The surface this antibody Fv covers is built mostly of beta strands and the loops between them, with hydrophobic side chains lying among charged ones. It belongs to an Sm domain-containing protein from Sulfolobaceae. All structures and binding effects here are model predictions, and experiments might show something different.

Target: MSDAKIVLENLLDKSILIIVRWDIRIKGTLKGFDNHLNVLLTDAEEIIDETKSRKLGTIVIRGDSITYIYAVE

Starting design: VH: EVQLVESGGDLVKPGGSLKLSCAASRFSIKFYFMSWVRQTPDKRLEWVATINLDGSEKYYPDSVKGRFTISRDNAKNTLYLQMSSLRSEDTAMYYCARKFSGAMSYWGQGTSVTVSS VL: DVVMTQTPLSLPVSLGDQASISCRSSQSLLLFFGTNALHWYLQKPGQSPKVLMYKAPYRASGVSDRFSGSGSGTDFTLKISRVEAEDLGVYFCSQNLEGKTTFGAGTKLELK

Predicted starting complex, target first:
């Protein structure tokens, strides 16, 4: 199991922030991932600025578009 | 009150080199993509470089690729632009910008670069 | 490169007028989750640019609801319902597809 998959397993059911290519920011609850690091988020939101977000619901983000993943504190 | 303060702009001759700095305060640059954008004398805006959070990826338009290098020192909270092989068309006001969600969310006050013989 | 075309380049107005600025891109700016990689900036006289709108319709913090953005894909519009003196300046649109940013040429909003 890759180190990235170990990190993602520890983030299951937690609120995370994903930065996709070109500094697009998405927050949501991590509900799953696959061997290609595609991730399933629930209650997902696109972050528009520091104070505003846009609801996306349940989404899958392709692993090849992800630059960073953070736990939300 | 995010602050970005550029410095290092100067008058240089064609073919010369110059290093610009951008000191950030009241936020940590380590959490943001950072960019340089220039405004030419005709008032047009031109993006010239972007750097990701840790500096592992850097992006440039063809007009400056190979001549300009963006870098960051997250410990000093400072962004840099190394310019070389300068041309008259590089004459501009150079702005440091913090990116958020794909936009240039905050801009500095600019530092002026003039390239003339 | 994605070409951004703004019209008009100069927009003379009286205070209280409605103003409308167009921005068109040579490629679709629509992202897969439904927002557009299109942003607006205002540069007031003697100042650096400041972000005005994110992703077409989303106002930046502190921006009056007199500003509205619309459009999707290739055609975008910024509207000001009642122009005030502090709205004067140059408006730029930009795109940020694929890590490359290009700007429109600007629209100067100025008094008649």
């Amino acid at each position: 199991m890759s180190d990235a998959k170990i990190v993602l397993e520890n983030l299951l059911d937690k609120s995370i922030l994903i930065i996709v290519r070109w500094d697009i920011r998405i927050k949501g609850t991590l509900k799953g991932f696959d061997n290609h690091l595609n991730v399933l988020l629930t209650d997902a939101e696109e972050i528009i600025d520091e104070t505003k977000s846009r609801k996306l619901g349940t989404i899958v983000i392709r692993g090849d578009s992800i630059t960073y993943i953070y736990a939300v504190e | 009150e995010v602050q970005l303060v550029e410095s290092g702009g100067d008058l240089v001759k064609p073919g010369g080199s110059l290093k610009l700095s951008c000191a950030a305060s009241r936020f940590s640059i380590k959490f943001y993509f950072m960019s340089w954008v220039r405004q030419t004398p005709d008032k047009r805006l031109e993006w010239v470089a972007t750097i990701n959070l840790d500096g592992s990826e850097k992006y440039y338009p063809d007009s400056v690729k190979g001549r300009f290098t963006i870098s960051r020192d997250n410990a000093k909270n400072t962004l840099y632009l190394q310019m070389s092989s300068l041309r008259s068309e590089d004459t501009a006001m150079y702005y440091c910008a913090r990116k958020f969600s794909g936009a240039m969310s905050y801009w500095g006050q600019g530092t002026s670069v003039t390239v003339s013989s | 490169d994605v070409v951004m075309t703004q019209t008009p380049l100069s927009l003379p107005v009286s205070l209280g007028d409605q103003a409308s600025i167009s921005c068109r891109s040579s490629q679709s700016l629509l992202l897969f989750f439904g927002t557009n990689a299109l942003h607006w900036y205002l540069q007031k006289p003697g100042q650096s640019p400041k972000v005005l709108m994110y992703k077409a319709p989303y106002r930046a913090s502190g921006v009056s609801d007199r500003f509205s953005g619309s459009g999707s894909g290739t055609d975008f519009t910024l509207k000001i319902s009642r122009v005030e003196a502090e709205d004067l300046g140059v408006y730029f649109c930009s795109q940020n597809l694929e890590g490359k940013t290009t700007f429109g040429a600007g629209t100067k909003l100025e008094l008649k």

Binder residues carry the prefix VH or VL, and unprefixed residues are the target's. Numbering runs sequentially along each chain, without an antibody scheme. Each candidate is made from, and compared with, the best design so far, called the working design.

Would VH F31W, VH S101Y and VL F33M disrupt binding? The backbone of VH F31 hydrogen-bonds to R25, and VH S101 bonds to D23 and the backbone of I47 and I48. VL F33 rests on I24, I26 and L56 and makes a backbone bond to R54.

Prediction: Yes, binding weakens. The complex cannot be placed reliably, so the new contacts are unknown. Tyrosine may be too bulky for the serine's site between strands, though any of the substitutions could be responsible.

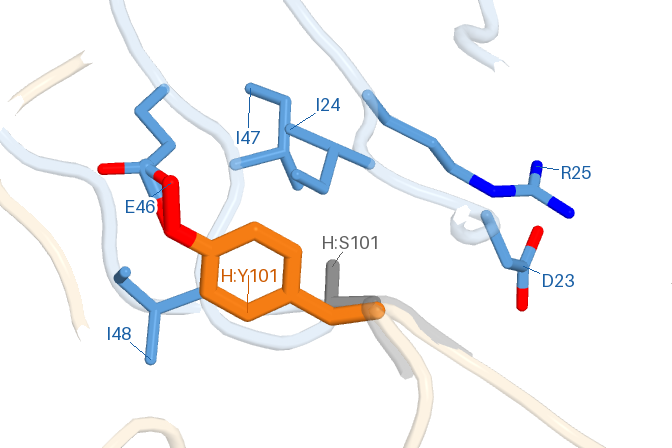
VH S101Y near D23, I47 and I48, with the old side chain gray, the new one orange and target residues blue. Dashes in these pictures mark polar contacts in a single prediction; some don't hold up in repeat predictions, and the text doesn't count them.

In which direction do VL F32R and VL T101H push binding? VL F32, in CDR-L1, only grazes V60, and VL T101 has no lasting contact.

Prediction: Upward, and this becomes the working design. VL R32 hydrogen-bonds to the helical S65, while VL H101 stays out of contact. VH S101 gains packing on I48, and VL F33 loses I26. A long polar side chain may suit this edge better than a barely used ring, but neither substitution is tested alone.

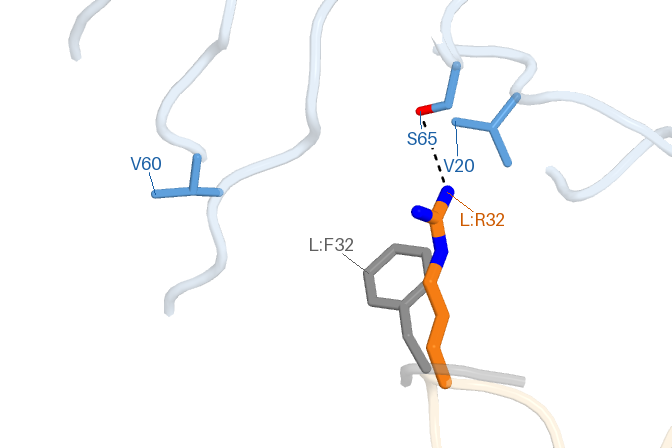
VL F32R beside V20, V60 and S65.

After VH Y32F, VH F100L and VL R32Q, how well does the Fv bind? VH Y32 skims R25, VH F100 lies against R25, I47, I48 and D49, and VL R32 bonds to S65.

Prediction: Probably about as well as before, so the working design stays. VH F32 still skims R25, VH L100 keeps only R25 and D49, and VL Q32 loses the bond. New packing by VL F33 on I26 and VL Y58 on R54 may compensate. Neither the VH F100 ring nor the S65 bond appears indispensable.

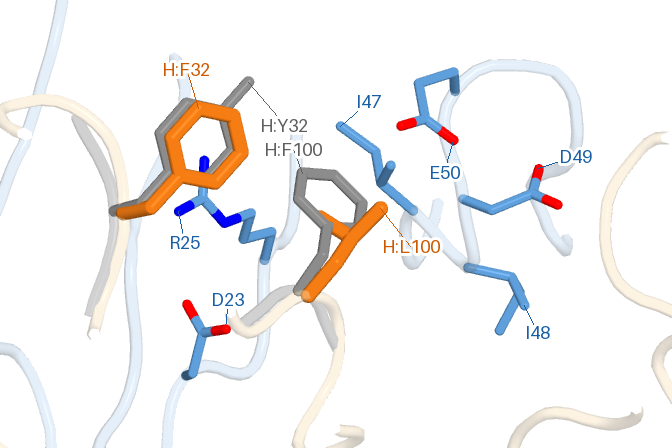
VH F100L and VH Y32F with R25, I47, I48 and D49.

How does a candidate with VH K99V and VL T35S compare with the working design? VH K99, in CDR-H3, brushes D23, while VL T35 hydrogen-bonds to E46 and leans on R54.

Prediction: It binds much more tightly, and both substitutions are kept. VL S35 preserves the threonine's contacts, and VH V99 only brushes D23 and R25. The gains lie nearby: the backbone of VH G102 bonds to D23, and VL F33 regains I26. The smaller side chains may let both loops settle closer.

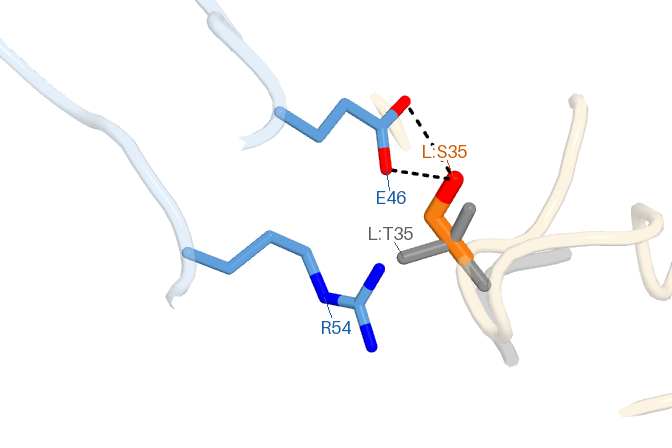
VL T35S beside E46 and R54.

Does binding drop with VH E57L, VH G102K and VL A60V? VH E57 forms a salt bridge with R21, VH G102 has its backbone bond to D23, and VL A60 grazes D49.

Prediction: Yes, it drops sharply. VH L57 loses the bridge, and VL V60 still only grazes D49. VH K102 keeps the D23 bond and reaches I24 and the backbone of W22, but VH F100 leaves I48. The lost charge pair or crowding in CDR-H3 may outweigh the added contacts.

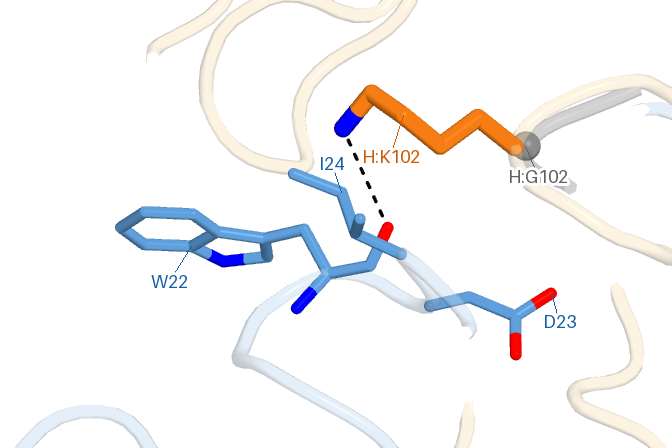
VH G102K with W22, D23 and I24.

Would VH S101A and VL G99M disrupt binding? VH S101 links D23 to the backbone of I47 and I48 and packs on I48. VL G99, in CDR-L3, hardly meets W22.

Prediction: Yes, severely. VH A101 retains only its backbone bond to D23. VL M99 presses on W22 and D23, while VH Y59 loses W22 and VH F31 loses R25. Alanine has no hydroxyl to bond with the target's backbone, a likely cost, though methionine may also disturb the fit.

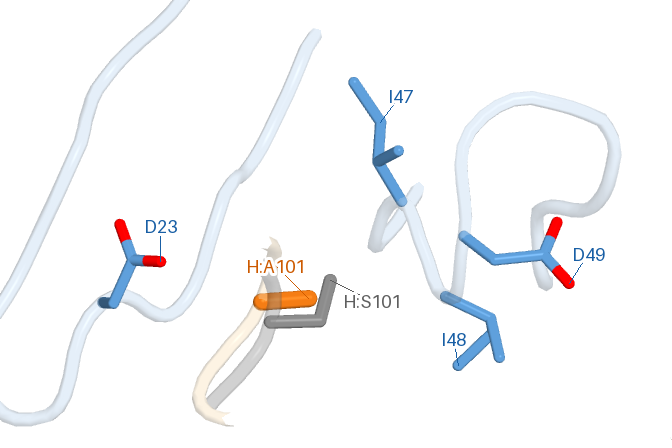
VH S101A with D23, I47, I48 and D49.

Which way do VH Y32D, VL F33L and VL G99V push binding? VH Y32 and VL G99 lightly touch R25 and W22, respectively. VL F33 covers I24, I26, L56 and I59, with a backbone bond to R54.

Prediction: Steeply downward. VH D32 gains a salt bridge to R25 and VL V99 packs on W22, but VL L33 keeps only I26 and the backbone bond. The bonds from VH F31 to R25 and VL R32 to S65 also go. Leucine plausibly underfills the hydrophobic patch.

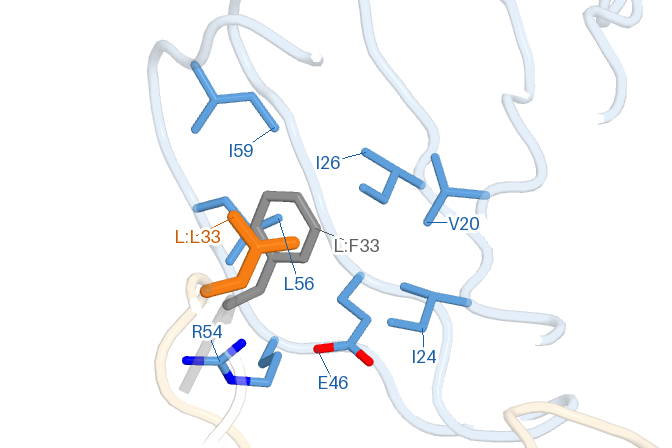
VL F33L among I24, I26, L56 and I59.

After VL R59Y and VL G99D, how well does the Fv bind? The backbone of VL R59, in CDR-L2, bonds to K52, and VL G99 sits at the fringe of W22.

Prediction: Probably less well than before. VL Y59 loses the bond and merely brushes D49 and K52. VL D99 and other VL residues gather on W22, while VH Y59 loses it. Extra contact with this tryptophan may simply displace an existing partner.

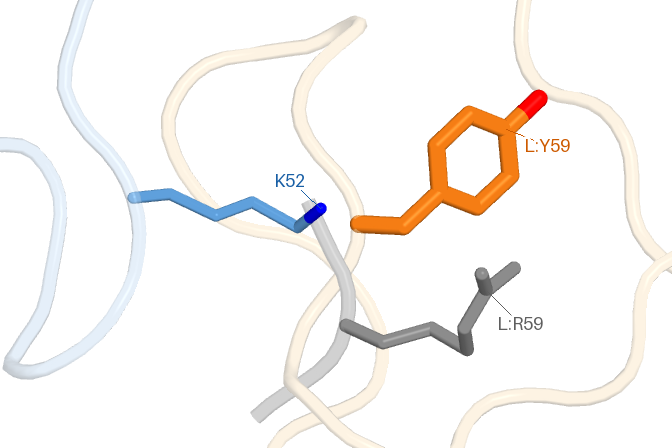
VL R59Y beside K52.

How does a candidate with VH E57Y and VL G34Q compare? VH E57 pairs with R21, and VL G34 grazes R54.

Prediction: It binds far more weakly. VH Y57 finds no stable partner, and VL Q34 adds nothing at R54. Bonds from VL R32 to S65, VL S35 to E46 and VH G102 to D23 disappear. Besides the lost salt bridge, replacing a flexible glycine may distort CDR-L1.

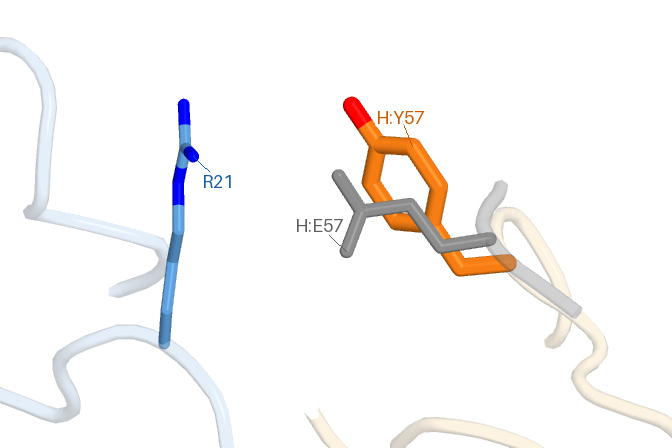
VH E57Y beside R21.

Does binding drop with VH I29F, VH F100L and VL A37G? VH F100 rests on R25, I47, I48 and D49, and the other two make no sustained contact.

Prediction: No, it climbs, and this becomes the working design. VH L100 holds R25 and D49, while VH F29 and VL G37 remain out of contact. VH F31 now reaches Y70, and VL R32 and VL F33 reach V20. Since VH F100L was earlier part of a neutral candidate, the gain may come from indirect reshaping of the loops.

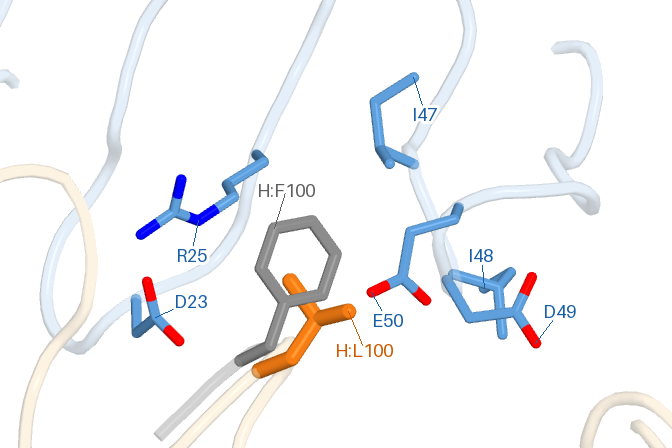
VH F100L with R25, I47, I48 and D49.

Would VL F33Q, VL Y58Q and VL G99I disrupt binding? VL F33 now spans V20, I24, I26, L56, I59 and I61 and keeps its backbone bond to R54. VL Y58 lies on I48, K52 and R54, and VL G99 skims W22.

Prediction: Yes, severely, and no dependable binding arrangement emerges. Polar glutamines are probably poor replacements for rings that cover so much nonpolar surface, and the lost glycine may add to the cost.

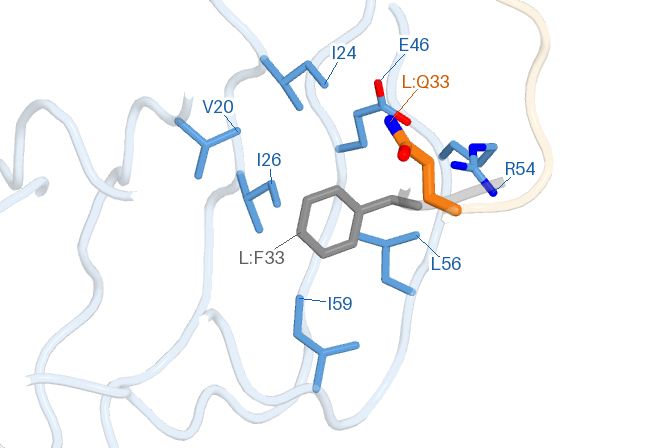
VL F33Q among V20, I24, I26, L56 and I59.

In which direction do VH Y32D and VL Y54F push binding? VH Y32 brushes R25, and the framework residue VL Y54 sits against I48 and D49.

Prediction: Downward. VL F54 keeps the same packing, and VH D32 forms no salt bridge this time. VH L53 gains I19, but VH L100 loses R25. The tyrosine ring at VH 32 may support neighboring residues, since phenylalanine was tolerated there.

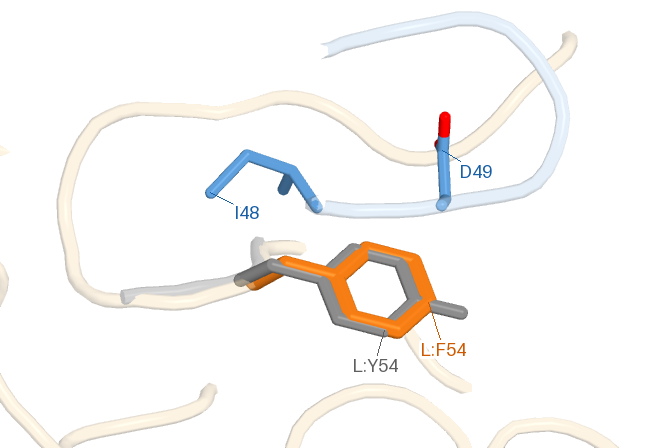
VL Y54F beside I48 and D49.

After VH S56W and VL E98Y, how well does the Fv bind? VH S56, in CDR-H2, grazes Y68, and VL E98 rests on W22.

Prediction: Probably about as well as before, and neither is kept. VH W56 hydrogen-bonds to Y68, and VL Y98 takes over the packing on W22. That packing seems not to need a charge, and the added bond brings no evident net gain.

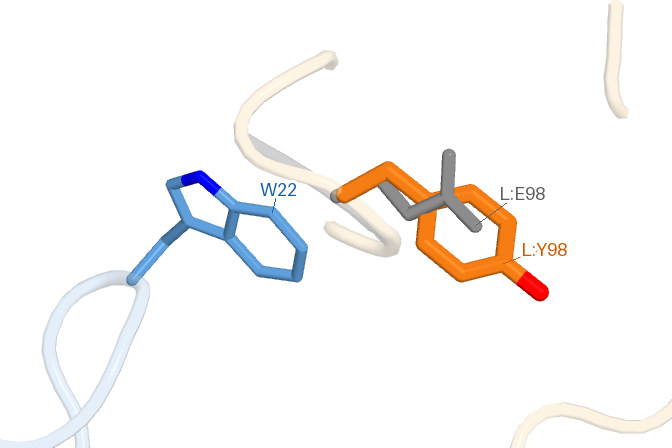
VL E98Y beside W22.

How does a candidate with VH F33H and VL E98Y compare? VH F33 lies against W22 and D23, and VL E98 against W22.

Prediction: It binds much as the working design does and is not adopted. VH H33 holds only D23, and VH Y59 also loses W22, but VL Y98 stays on it. The contacts around this loop tryptophan appear to have some slack.

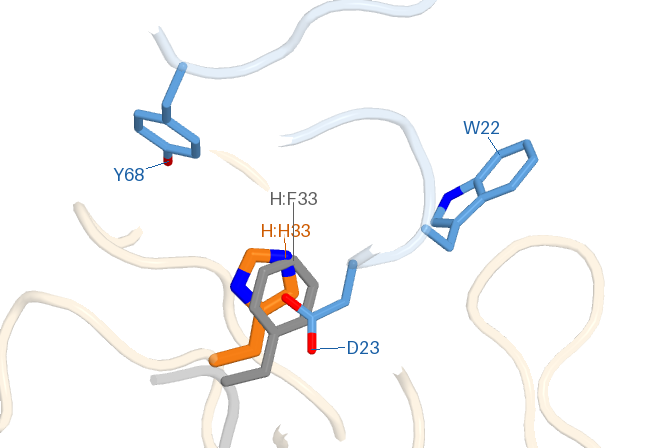
VH F33H with W22, D23 and Y68.

Does binding drop with VH L53E and VL E98I? VH L53 packs against Y68, and VL E98 against W22.

Prediction: Yes, it drops sharply. Both contacts survive, but VH E53 brings its negative charge close to D23, and VL R32 loses V20. Repulsion between the acids is a likely cause, although the branched isoleucine could contribute.

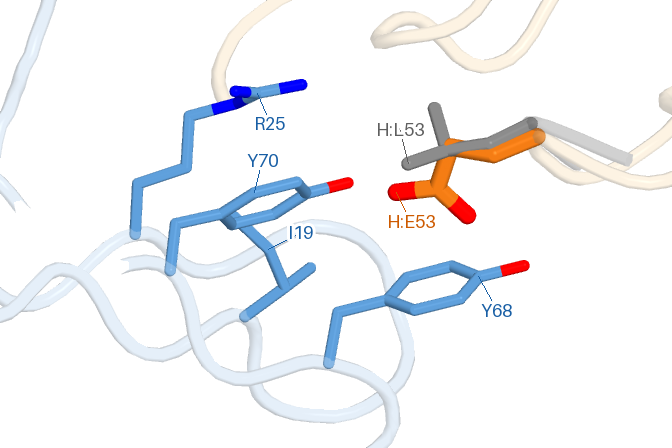
VH L53E with I19, R25, Y68 and Y70.

Would VH E57W and VH R98H disrupt binding? In the present working design VH E57 only brushes R21, while VH R98 forms a salt bridge with E50.

Prediction: Yes, binding weakens. VH W57 packs on T67, VH H98 loses contact, and VL Y58 leaves K52. VH Y106 picks up a hydrogen bond to E50, probably a poor exchange for arginine's charge pairing.

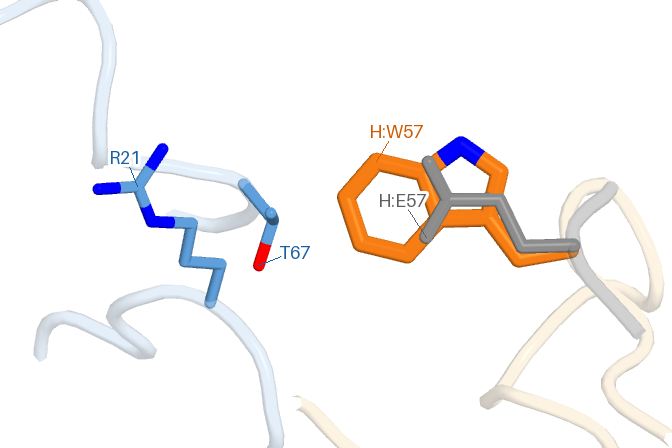
VH E57W with R21 and T67.

Which way do VH G102D and VL G34R push binding? These glycines lightly touch D23 and R54, respectively.

Prediction: Steeply downward. VH D102 only skims W22, D23 and I24, and VL R34 skims R54. VH S101 rearranges its bonding to D23 and loses I47, while VL R32 leaves V20. Each new charge sits near a like one, but lost glycine flexibility would also fit the other failures at these positions.

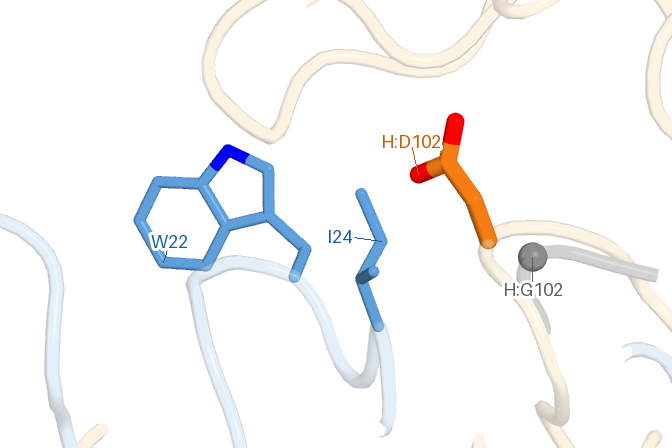
VH G102D beside W22 and I24.

The best design overall carries VH I29F, VH K99V, VH F100L, VL F32R, VL T35S, VL A37G and VL T101H. It is predicted to bind far better than the start, with a confidently modelled interface.

Final design: VH: EVQLVESGGDLVKPGGSLKLSCAASRFSFKFYFMSWVRQTPDKRLEWVATINLDGSEKYYPDSVKGRFTISRDNAKNTLYLQMSSLRSEDTAMYYCARVLSGAMSYWGQGTSVTVSS VL: DVVMTQTPLSLPVSLGDQASISCRSSQSLLLRFGSNGLHWYLQKPGQSPKVLMYKAPYRASGVSDRFSGSGSGTDFTLKISRVEAEDLGVYFCSQNLEGKHTFGAGTKLELK

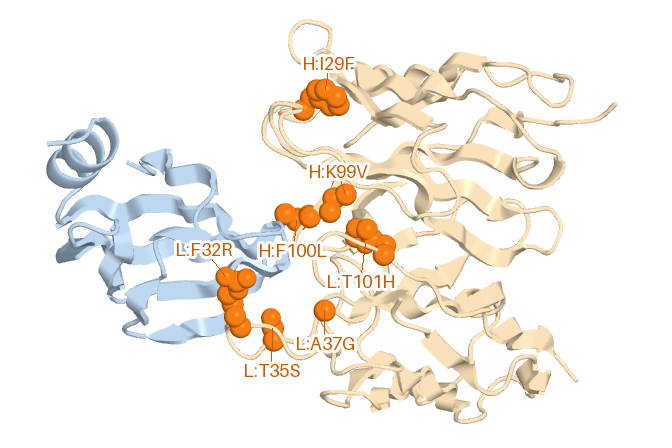
The whole final complex, with the target pale blue, the binder pale orange and side chains that differ from the start as orange spheres.

On this target, the predictions favor a large nonpolar ring at VL 33, covering the patch from V20, I24 and I26 to L56, I59 and I61. They favor a small hydroxyl side chain at VH 101 to reach the backbone of I47 and I48, and another at VL 35 for E46. Around these, aromatic VL 54 and VL 58 cover I48, leucine suffices at VH 100, and nonpolar VH 53 meets Y68. Opposite charges pair VH R98 with E50 and VL K55 with E46.

They disfavor an acid near D23 and, less directly, the loss of VH E57 or the ring at VH 32. Every candidate replacing glycine at VH 102, VL 34 or VL 99 is predicted to bind worse, even when it adds contacts. Because substitutions always come in groups, these preferences remain inferences, but together they point to keeping the anchors and giving their loops room to fit.